# A minibinder against an Actinokineospora guanylate cyclase domain-containing protein

The starting design was a 67-residue, three-helix minibinder: HIENVFQYLLNYFQRKRAKILKMNDKEVAKVFRREIKKVQEEVPLTKKEIRKLKRLFMRKVREKKRQ

Its target was a guanylate cyclase domain-containing protein from Actinokineospora, or possibly one domain of it: MGGGVELPPYRAILVVDVKDFAGRLGREQAALTGLVPRVLVRALEVCGLGAEWGRASLSVSTGDGWVLGLRSGLLPRLLNPFLPALQEVLSDGVRMRATIHIGPLTGGRSITAGSGMARVQAHRLLDAGPVRALLERSGPGTKVAAVVSERAYVDAVLSGYANDDPGLYVPVPVRVKSFAQTAYLRVPVPTGELLTHGFTTPEPRRGRT

Computed backbone of the complex, before any changes:
């Protein structure tokens, strides 16, 4: 093998899924699949980022959600104001989990678009127990629960570019197969158990006493 | 649970930052009372806890006005 090849550009990565999608009627699933991009477009418009939808380097339906790859400079705006905007534009009965991450990602219209470990990591974070538990432990007023990768948190929140108080983020260990990192939970409108018990619950250790 | 309720208030402040920063202390206190009533529907809070939360929230808003 020769030397290394060029990395794809680093991109800001958003992955969303609709809560309880699989448990709905087939016609409801079809309506939700169509609704997801409209909600994302509306949230971007509220943020003054409507033009970025057409400029996304990756934009693809997952059926129950969406994968969006934007230019890396938008990472802070995906945290603030996009996450609160998404919470605001979602209608009653539609709740989403979201991952915000940054990393190398192929784009364009080729068959290989959307490739890279960063996308795999974003999906693993989205499927992790901690972020799933946020919607399960909250009431209907909580429509968005997000998990932010360690890299995205450092680059956008600790840096100050997102203009978010770090106290809005709750660190949590995430372990999925060989994947392990500290990730950061973010809920724009916490309700239910999130108010009484916070964003994390101590996990029992095999029959915890 | 004071910390979790304060996080709720901090979230609210962040969502409405531009609007709240234009408010005087009387208006901010009115917003605080309104949001605390919503929290009380789910979380019991003593009068002492509410006074502490109000003090913390008002301080945060005033600090951000100085910046």
């Amino acid at each position: 093998m020769g030397g290394g090849v060029e990395l794809p550009p680093y991109r800001a990565i958003l992955v969303v899924d609709v809560k309880d999608f699989a448990g709905r009627l087939g016609r409801e699933q079809a309506a939700l699949t169509g609704l997801v991009p409209r909600v994302l477009v509306r949230a971007l418009e509220v943020c003054g980022l409507g033009a970025e939808w057409g400029r996304a380097s990756l934009s693809v339906s997952t059926g129950d959600g969406w994968v969006l790859g934007l230019r890396s400079g938008l990472l802070p705006r995906l945290l603030n104001p996009f996450l609160p905007a998404l919470q605001e534009v979602l209608s009653d009965g539609v709740r989403m989990r979201a991952t915000i991450h940054i990393g190398p990602l192929t784009g364009g219209r080729s068959i290989t678009a959307g490739s890279g470990m960063a996308r795999v990591q974003a999906h693993r974070l989205l499927d992790a127990g901690p972020v799933r538990a946020l919607l399960e432990r909250s009431g209907p007023g909580t429509k968005v629960a997000a998990v932010v990768s360690e890299r995205a948190y450092v680059d956008a929140v600790l840096s100050g570019y997102a203009n978010d108080d770090p106290g809005l983020y709750v660190p949590v260990p995430v372990r999925v197969k060989s994947f392990a990192q500290t990730a950061y939970l973010r809920v724009p409108v916490p309700t239910g158990e999130l108010l009484t018990h916070g964003f994390t619950t101590p996990e029992p250790r095999r029959g915890r006493t | 649970h004071i910390e979790n309720v304060f996080q709720y208030l901090l979230n609210y402040f962040q969502r409405k930052r531009a609007k709240i920063l234009k408010m005087n202390d009387k208006e901010v206190a009115k917003v605080f009372r309104r949001e605390i009533k919503k929290v009380q529907e789910e979380v019991p809070l003593t009068k002492k806890e509410i006074r502490k939360l109000k003090r913390l929230f008002m301080r945060k808003v005033r600090e951000k006005k100085r910046q």

The structures were computed rather than measured, and every binding verdict is a prediction from a modelled interface.

The binder sat mainly on its first helix. Its Asn4 and Tyr8 lay against target Leu195, and its Gln7 against target Phe199. Further along, Asn11, Gln14 and Arg15 formed hydrogen bonds to target Arg186, Asp164 and the Pro188 backbone, respectively. Outside that helix, binder Glu42 and Val43 also met target Leu195, while Lys60 formed a salt bridge with target Asp165.

Each trial mutated the working design, meaning the best so far.

## Trial 1: p.His1Ile, p.Leu10His, p.Gln14Asn

This variant was predicted to bind less strongly than the starting design and was dropped. Binder His10 gained a hydrogen bond to target Asp165, and position 1 stayed peripheral. Asn14, one carbon shorter than glutamine, kept the bond to target Asp164 but lost one to the Asn163 backbone. Reduced reach may have mattered, though no mutation was isolated.

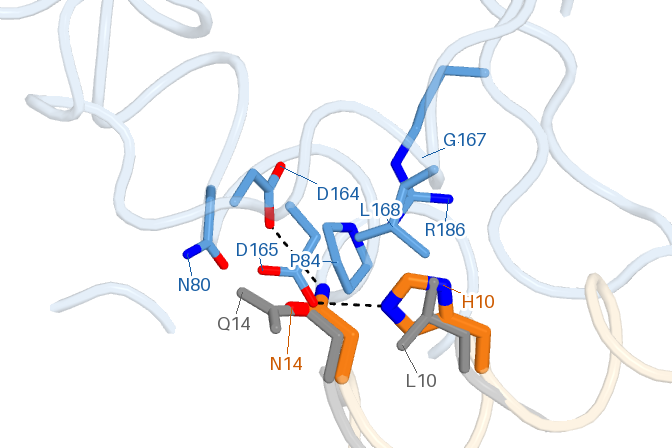
Binder p.Gln14Asn and p.Leu10His near target Asp164, Asp165 and Leu168, with old side chains gray, new ones orange and target residues blue. In every panel, a dashed line is a polar contact in that particular model; the discussion ignores those that don't recur across predictions.

## Trial 2: p.Gln7Ala

This mutation lowered predicted affinity and was not kept. Binder Gln7 had hydrogen-bonded to the backbone of target Gly167 and rested against Phe199, whereas alanine only grazed target Leu168. A methyl group was probably too small to replace either interaction.

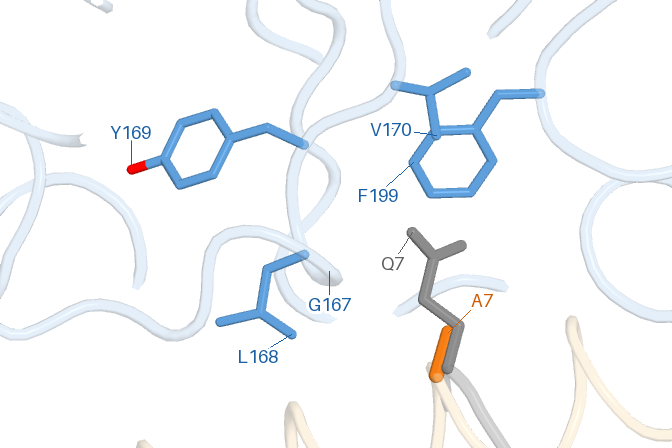
Binder p.Gln7Ala beside target Gly167, Leu168 and Phe199.

## Trial 3: p.Val5Trp

For p.Val5Trp, the computed verdict was unfavorable, so valine stayed. This helix 1 residue had only brushed target Leu195. The much larger tryptophan could not be placed reliably, leaving no contacts to explain the result.

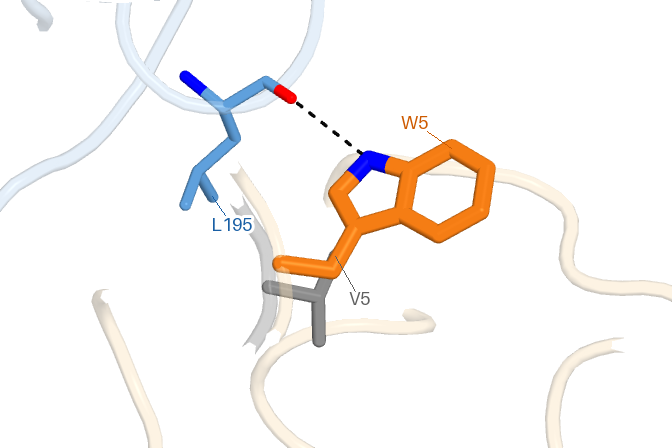
Binder p.Val5Trp near target Leu195.

## Trial 4: p.Asn4Gln, p.Tyr8Phe, p.Arg17Ala

This variant was expected to bind more weakly and was set aside. Binder Gln4 added contact with target Gly198, Phe8 preserved the ring packing against target Pro190 and Leu195, and Ala17 gave up a faint contact with target Asn163. Binder Gln14 also traded its bond to the Asn163 backbone for one to target Asn80. These shifts offered no clear cause.

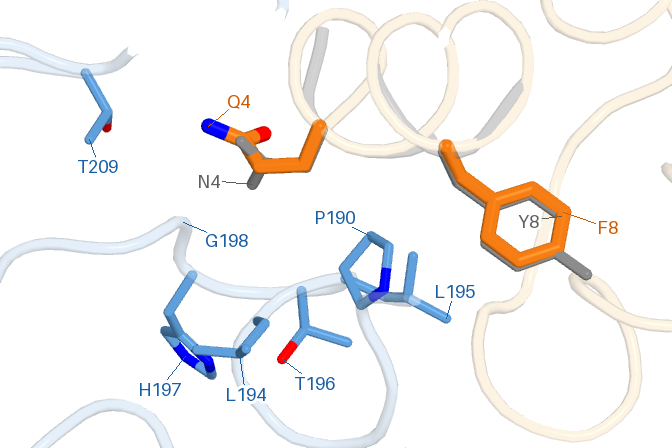
Binder p.Asn4Gln and p.Tyr8Phe beside target Pro190, Leu195 and Gly198.

## Trial 5: p.Asn4Gln, p.Leu10Met, p.Arg15Ala

The variant was predicted to bind far less strongly and was discarded. Binder Arg15 had lain against target Pro84 and Val189 while hydrogen-bonding to the Pro188 backbone. Alanine lacks that reach and polar tip, a plausible cost, but the modelled complex was uncertain and the other mutations may have contributed.

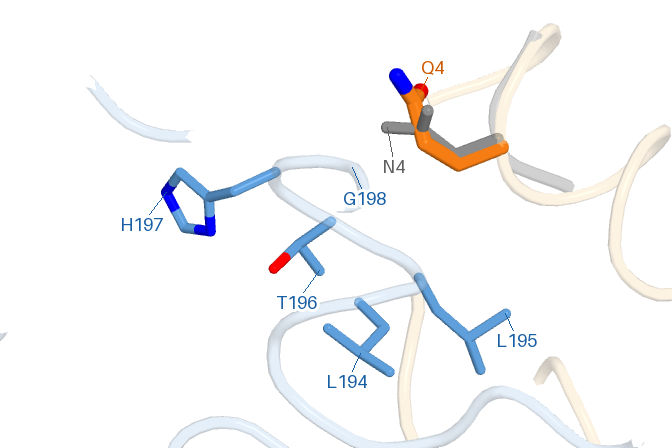
Binder p.Asn4Gln near target Leu195 and Gly198.

## Trial 6: p.Leu10Ala, p.Arg15Trp, p.Val43Gln

Together these mutations sharply lowered predicted affinity, and none was kept. They removed binder Arg15 again and put a polar group where the loop residue Val43 had met target Leu195. Either might have hurt, but no dependable arrangement emerged to show how.

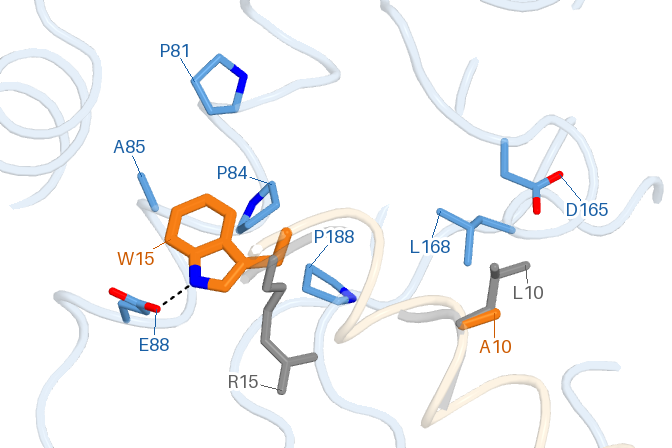
Binder p.Arg15Trp and p.Leu10Ala with target Pro84, Leu168 and Pro188.

## Trial 7: p.Arg17His

Here the computed verdict was about neutral, and arginine stayed. Binder Arg17 had only skimmed target Asn163, and histidine made no lasting contact, suggesting that this position contributed little.

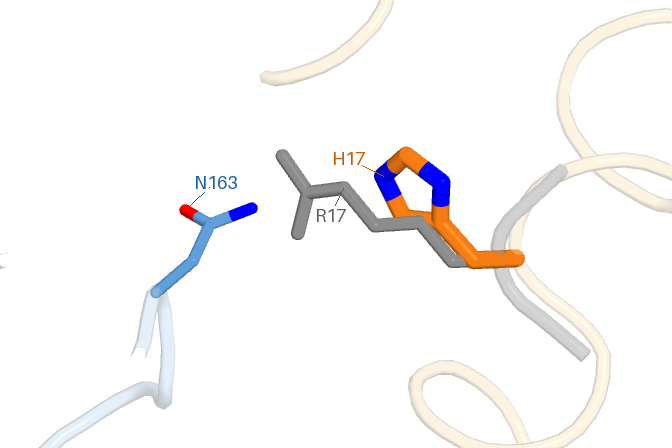
Binder p.Arg17His near target Asn163.

## Trial 8: p.Gln7Val, p.Asn11Ile, p.Arg15Tyr

Far weaker binding was expected of this variant, which was rejected. Helix 1 residues that had hydrogen-bonded to the target backbone at Gly167, Val187 and Pro188 all became more hydrophobic. Losing those bonds together may have unseated the helix, although the new geometry was too uncertain to tell.

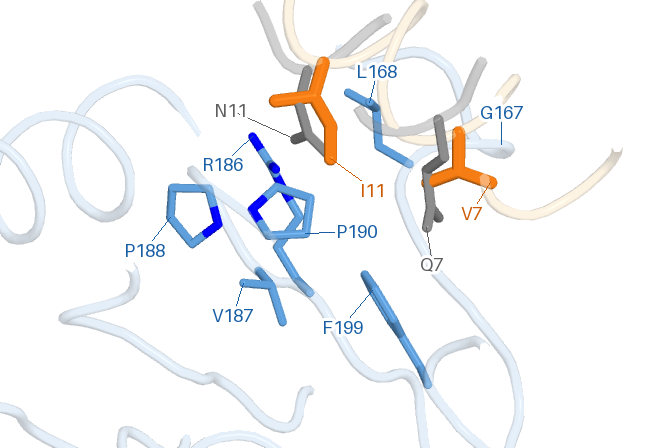
Binder p.Asn11Ile and p.Gln7Val with target Gly167, Arg186 and Phe199.

## Trial 9: p.Arg15Gly, p.Glu42Asp, p.Val43Lys

This variant was modelled as binding much less strongly and was dropped. Its placement was unreliable, so any explanation is tentative. Glycine tends to destabilize helices, aspartate might fall short of the target Gly192 backbone that binder Glu42 had reached, and lysine would bring a charge beside hydrophobic target Leu195.

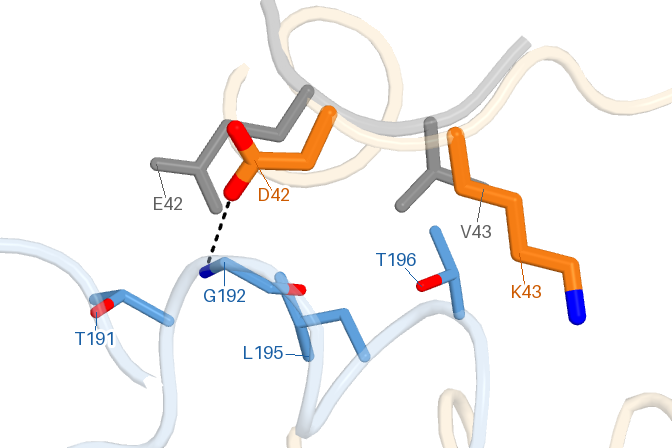
Binder p.Glu42Asp and p.Val43Lys near target Gly192 and Leu195.

## Trial 10: p.His1Arg, p.Tyr8Phe, p.Gln14Glu

The combination reduced predicted affinity and was not adopted. Binder Arg1 remained marginal, and Phe8 packed as tyrosine had. Glu14, however, lost glutamine's hydrogen bonds and placed a negative charge near target Asp164 and Asp165. Repulsion was the likeliest explanation, though it was not tested alone.

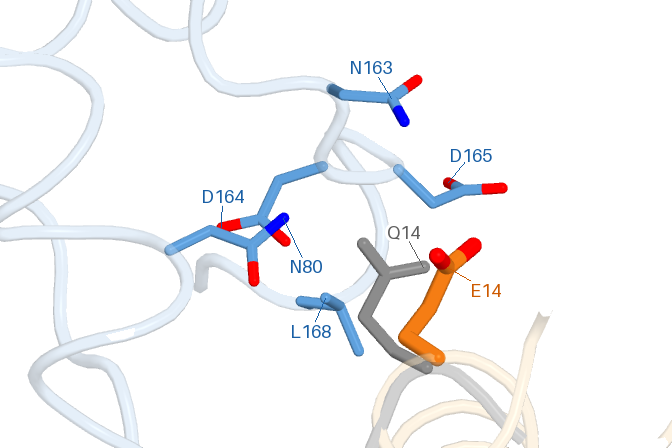
Binder p.Gln14Glu beside target Asn163, Asp164 and Asp165.

## Trial 11: p.Leu10Ile

For p.Leu10Ile, the predicted verdict was roughly neutral, so leucine remained. Isoleucine settled against target Asp165 and Leu168, which leucine had touched only lightly, but the closer contact brought no evident benefit.

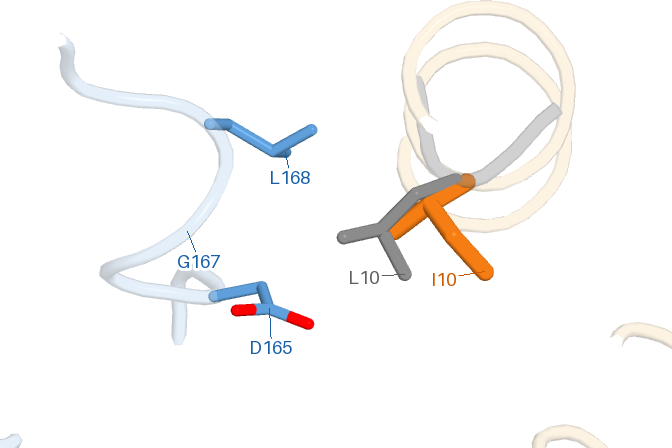
Binder p.Leu10Ile beside target Asp165, Gly167 and Leu168.

## Trial 12: p.Gln7Leu

This variant was expected to bind more tightly and became the working design. Binder Leu7 gave up the hydrogen bond to target Gly167 but nestled against Leu168 and Phe199. Binder His1 and Asn4 also gained packing against target Thr196 and Gly198, respectively. Given the earlier loss with alanine, this patch appeared to reward a hydrophobic side chain long enough to cover it.

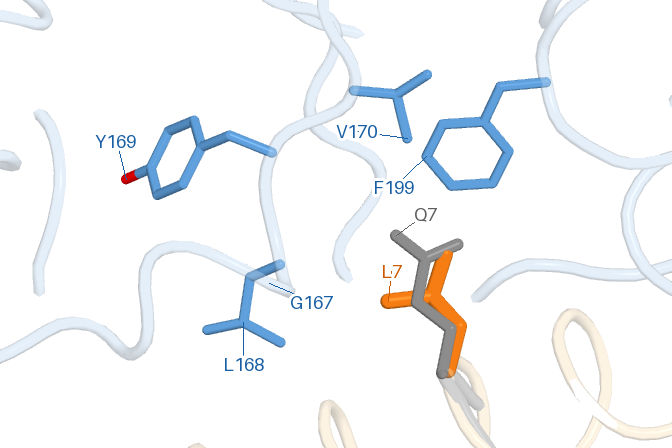
Binder p.Gln7Leu beside target Gly167, Leu168 and Phe199.

## Trial 13: p.Asn11Phe

The variant was predicted to bind far less strongly than the new working design and was discarded. Binder Asn11 had fitted among target Leu168, Pro188 and Pro190, hydrogen-bonding to Arg186 and the Val187 backbone. A phenyl ring cannot make those bonds and was probably too bulky, though no trustworthy structure confirmed this.

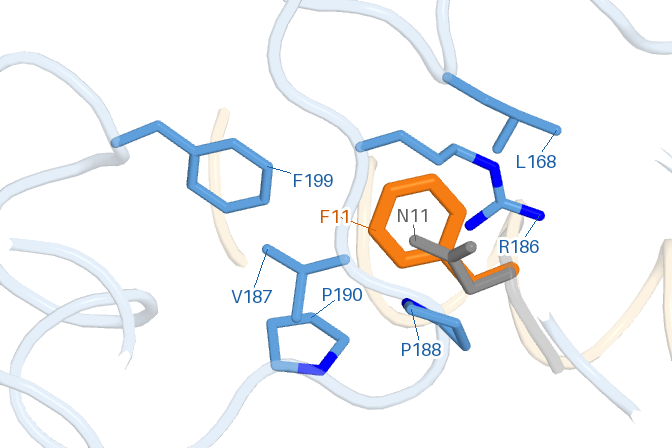
Binder p.Asn11Phe among target Leu168, Arg186, Pro188 and Pro190.

## Trial 14: p.Gln14His, p.Arg15Trp, p.Glu42Leu

These mutations lowered computed affinity and were left behind. Each new side chain found packing: His14 against target Asp165 and Leu168, Trp15 against target Pro84, Ala85 and Glu88, and Leu42 against target Leu195. Yet each lost its predecessor's hydrogen bonding, for which packing apparently did not compensate.

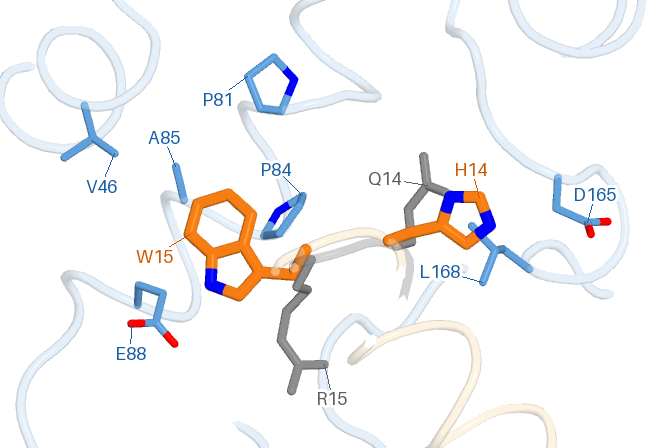
Binder p.Arg15Trp and p.Gln14His with target Pro84, Glu88, Asp165 and Leu168.

## Trial 15: p.Ile2Val, p.Asn11Ser, p.Phe13Leu

The predicted verdict was favorable, and all three mutations joined Leu7 in the working design. Binder Ser11 shed asparagine's packing, kept the bond to target Arg186 and bonded to the backbone of Pro188 instead of Val187. Binder Arg15 gained packing against target Pro188, while Asn4 and Leu7 lost theirs against target Gly198 and Leu168. Positions 2 and 13 had no stable target contact before or after, making serine a plausible but unproven source of the gain.

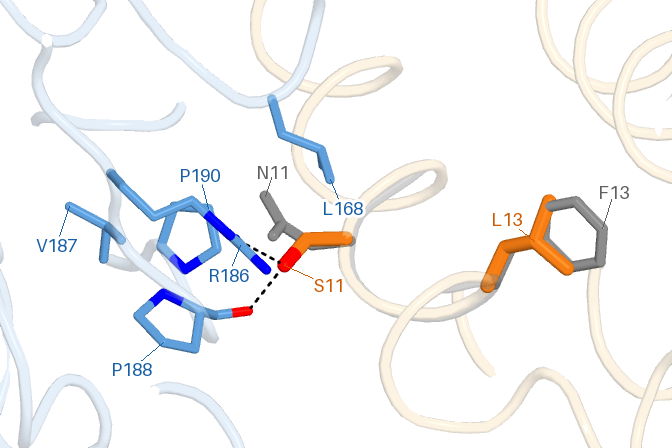
Binder p.Asn11Ser and p.Phe13Leu with target Arg186, Val187 and Pro188.

## Trial 16: p.Met58Leu

This variant was expected to bind about as tightly as the working design, which stayed unchanged. Neither side chain at this helix 3 position consistently reached the target.

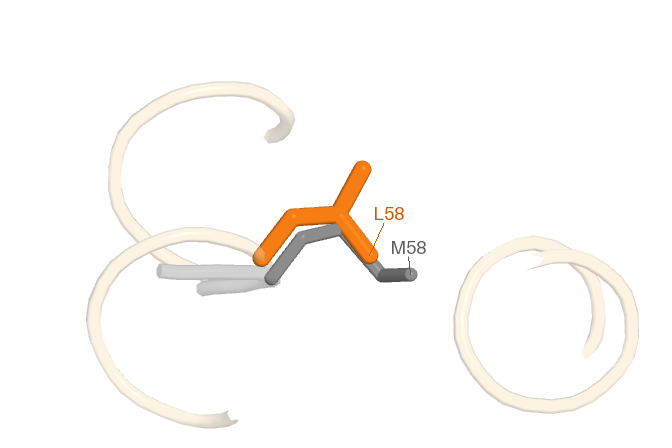
Binder p.Met58Leu, with no target residue close enough to draw.

## The final design and what the target favors

The best design came from trial 15: HVENVFLYLLSYLQRKRAKILKMNDKEVAKVFRREIKKVQEEVPLTKKEIRKLKRLFMRKVREKKRQ

It carried p.Ile2Val, p.Gln7Leu, p.Asn11Ser and p.Phe13Leu. Its interface was modelled with confidence, and it was predicted to bind far better than the starting design.

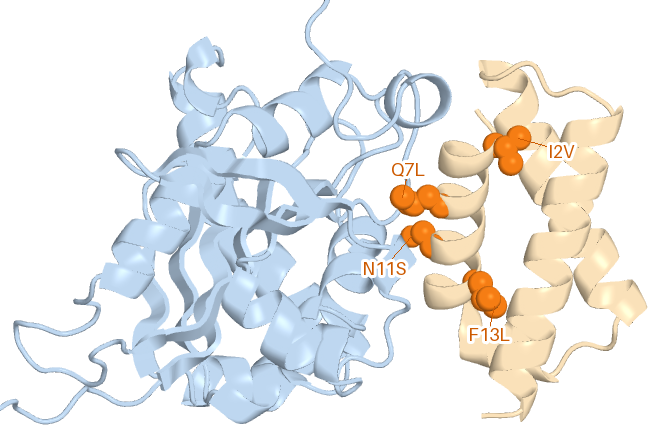
The final complex, with the target pale blue, the binder pale orange and side chains that differ from the start as orange spheres.

The predictions favored an interface carried by binder helix 1, with leucine at position 7 against target Phe199 and a small hydrogen-bonding residue at 11 beside target Arg186. They also favored retaining glutamine at 14 for target Asp164 and arginine at 15 for the Pro188 backbone, although these were only changed alongside other positions. Binder Asn4, Tyr8, Glu42 and Val43 remained around target Leu195, and Lys60 stayed paired with target Asp165.

The predictions argued against tryptophan at binder position 5, alanine at 7 and a bulky hydrophobic residue at 11. Less directly, they discouraged a negative charge at 14, or trading the hydrogen bonds at 14, 15 and 42 for packing alone.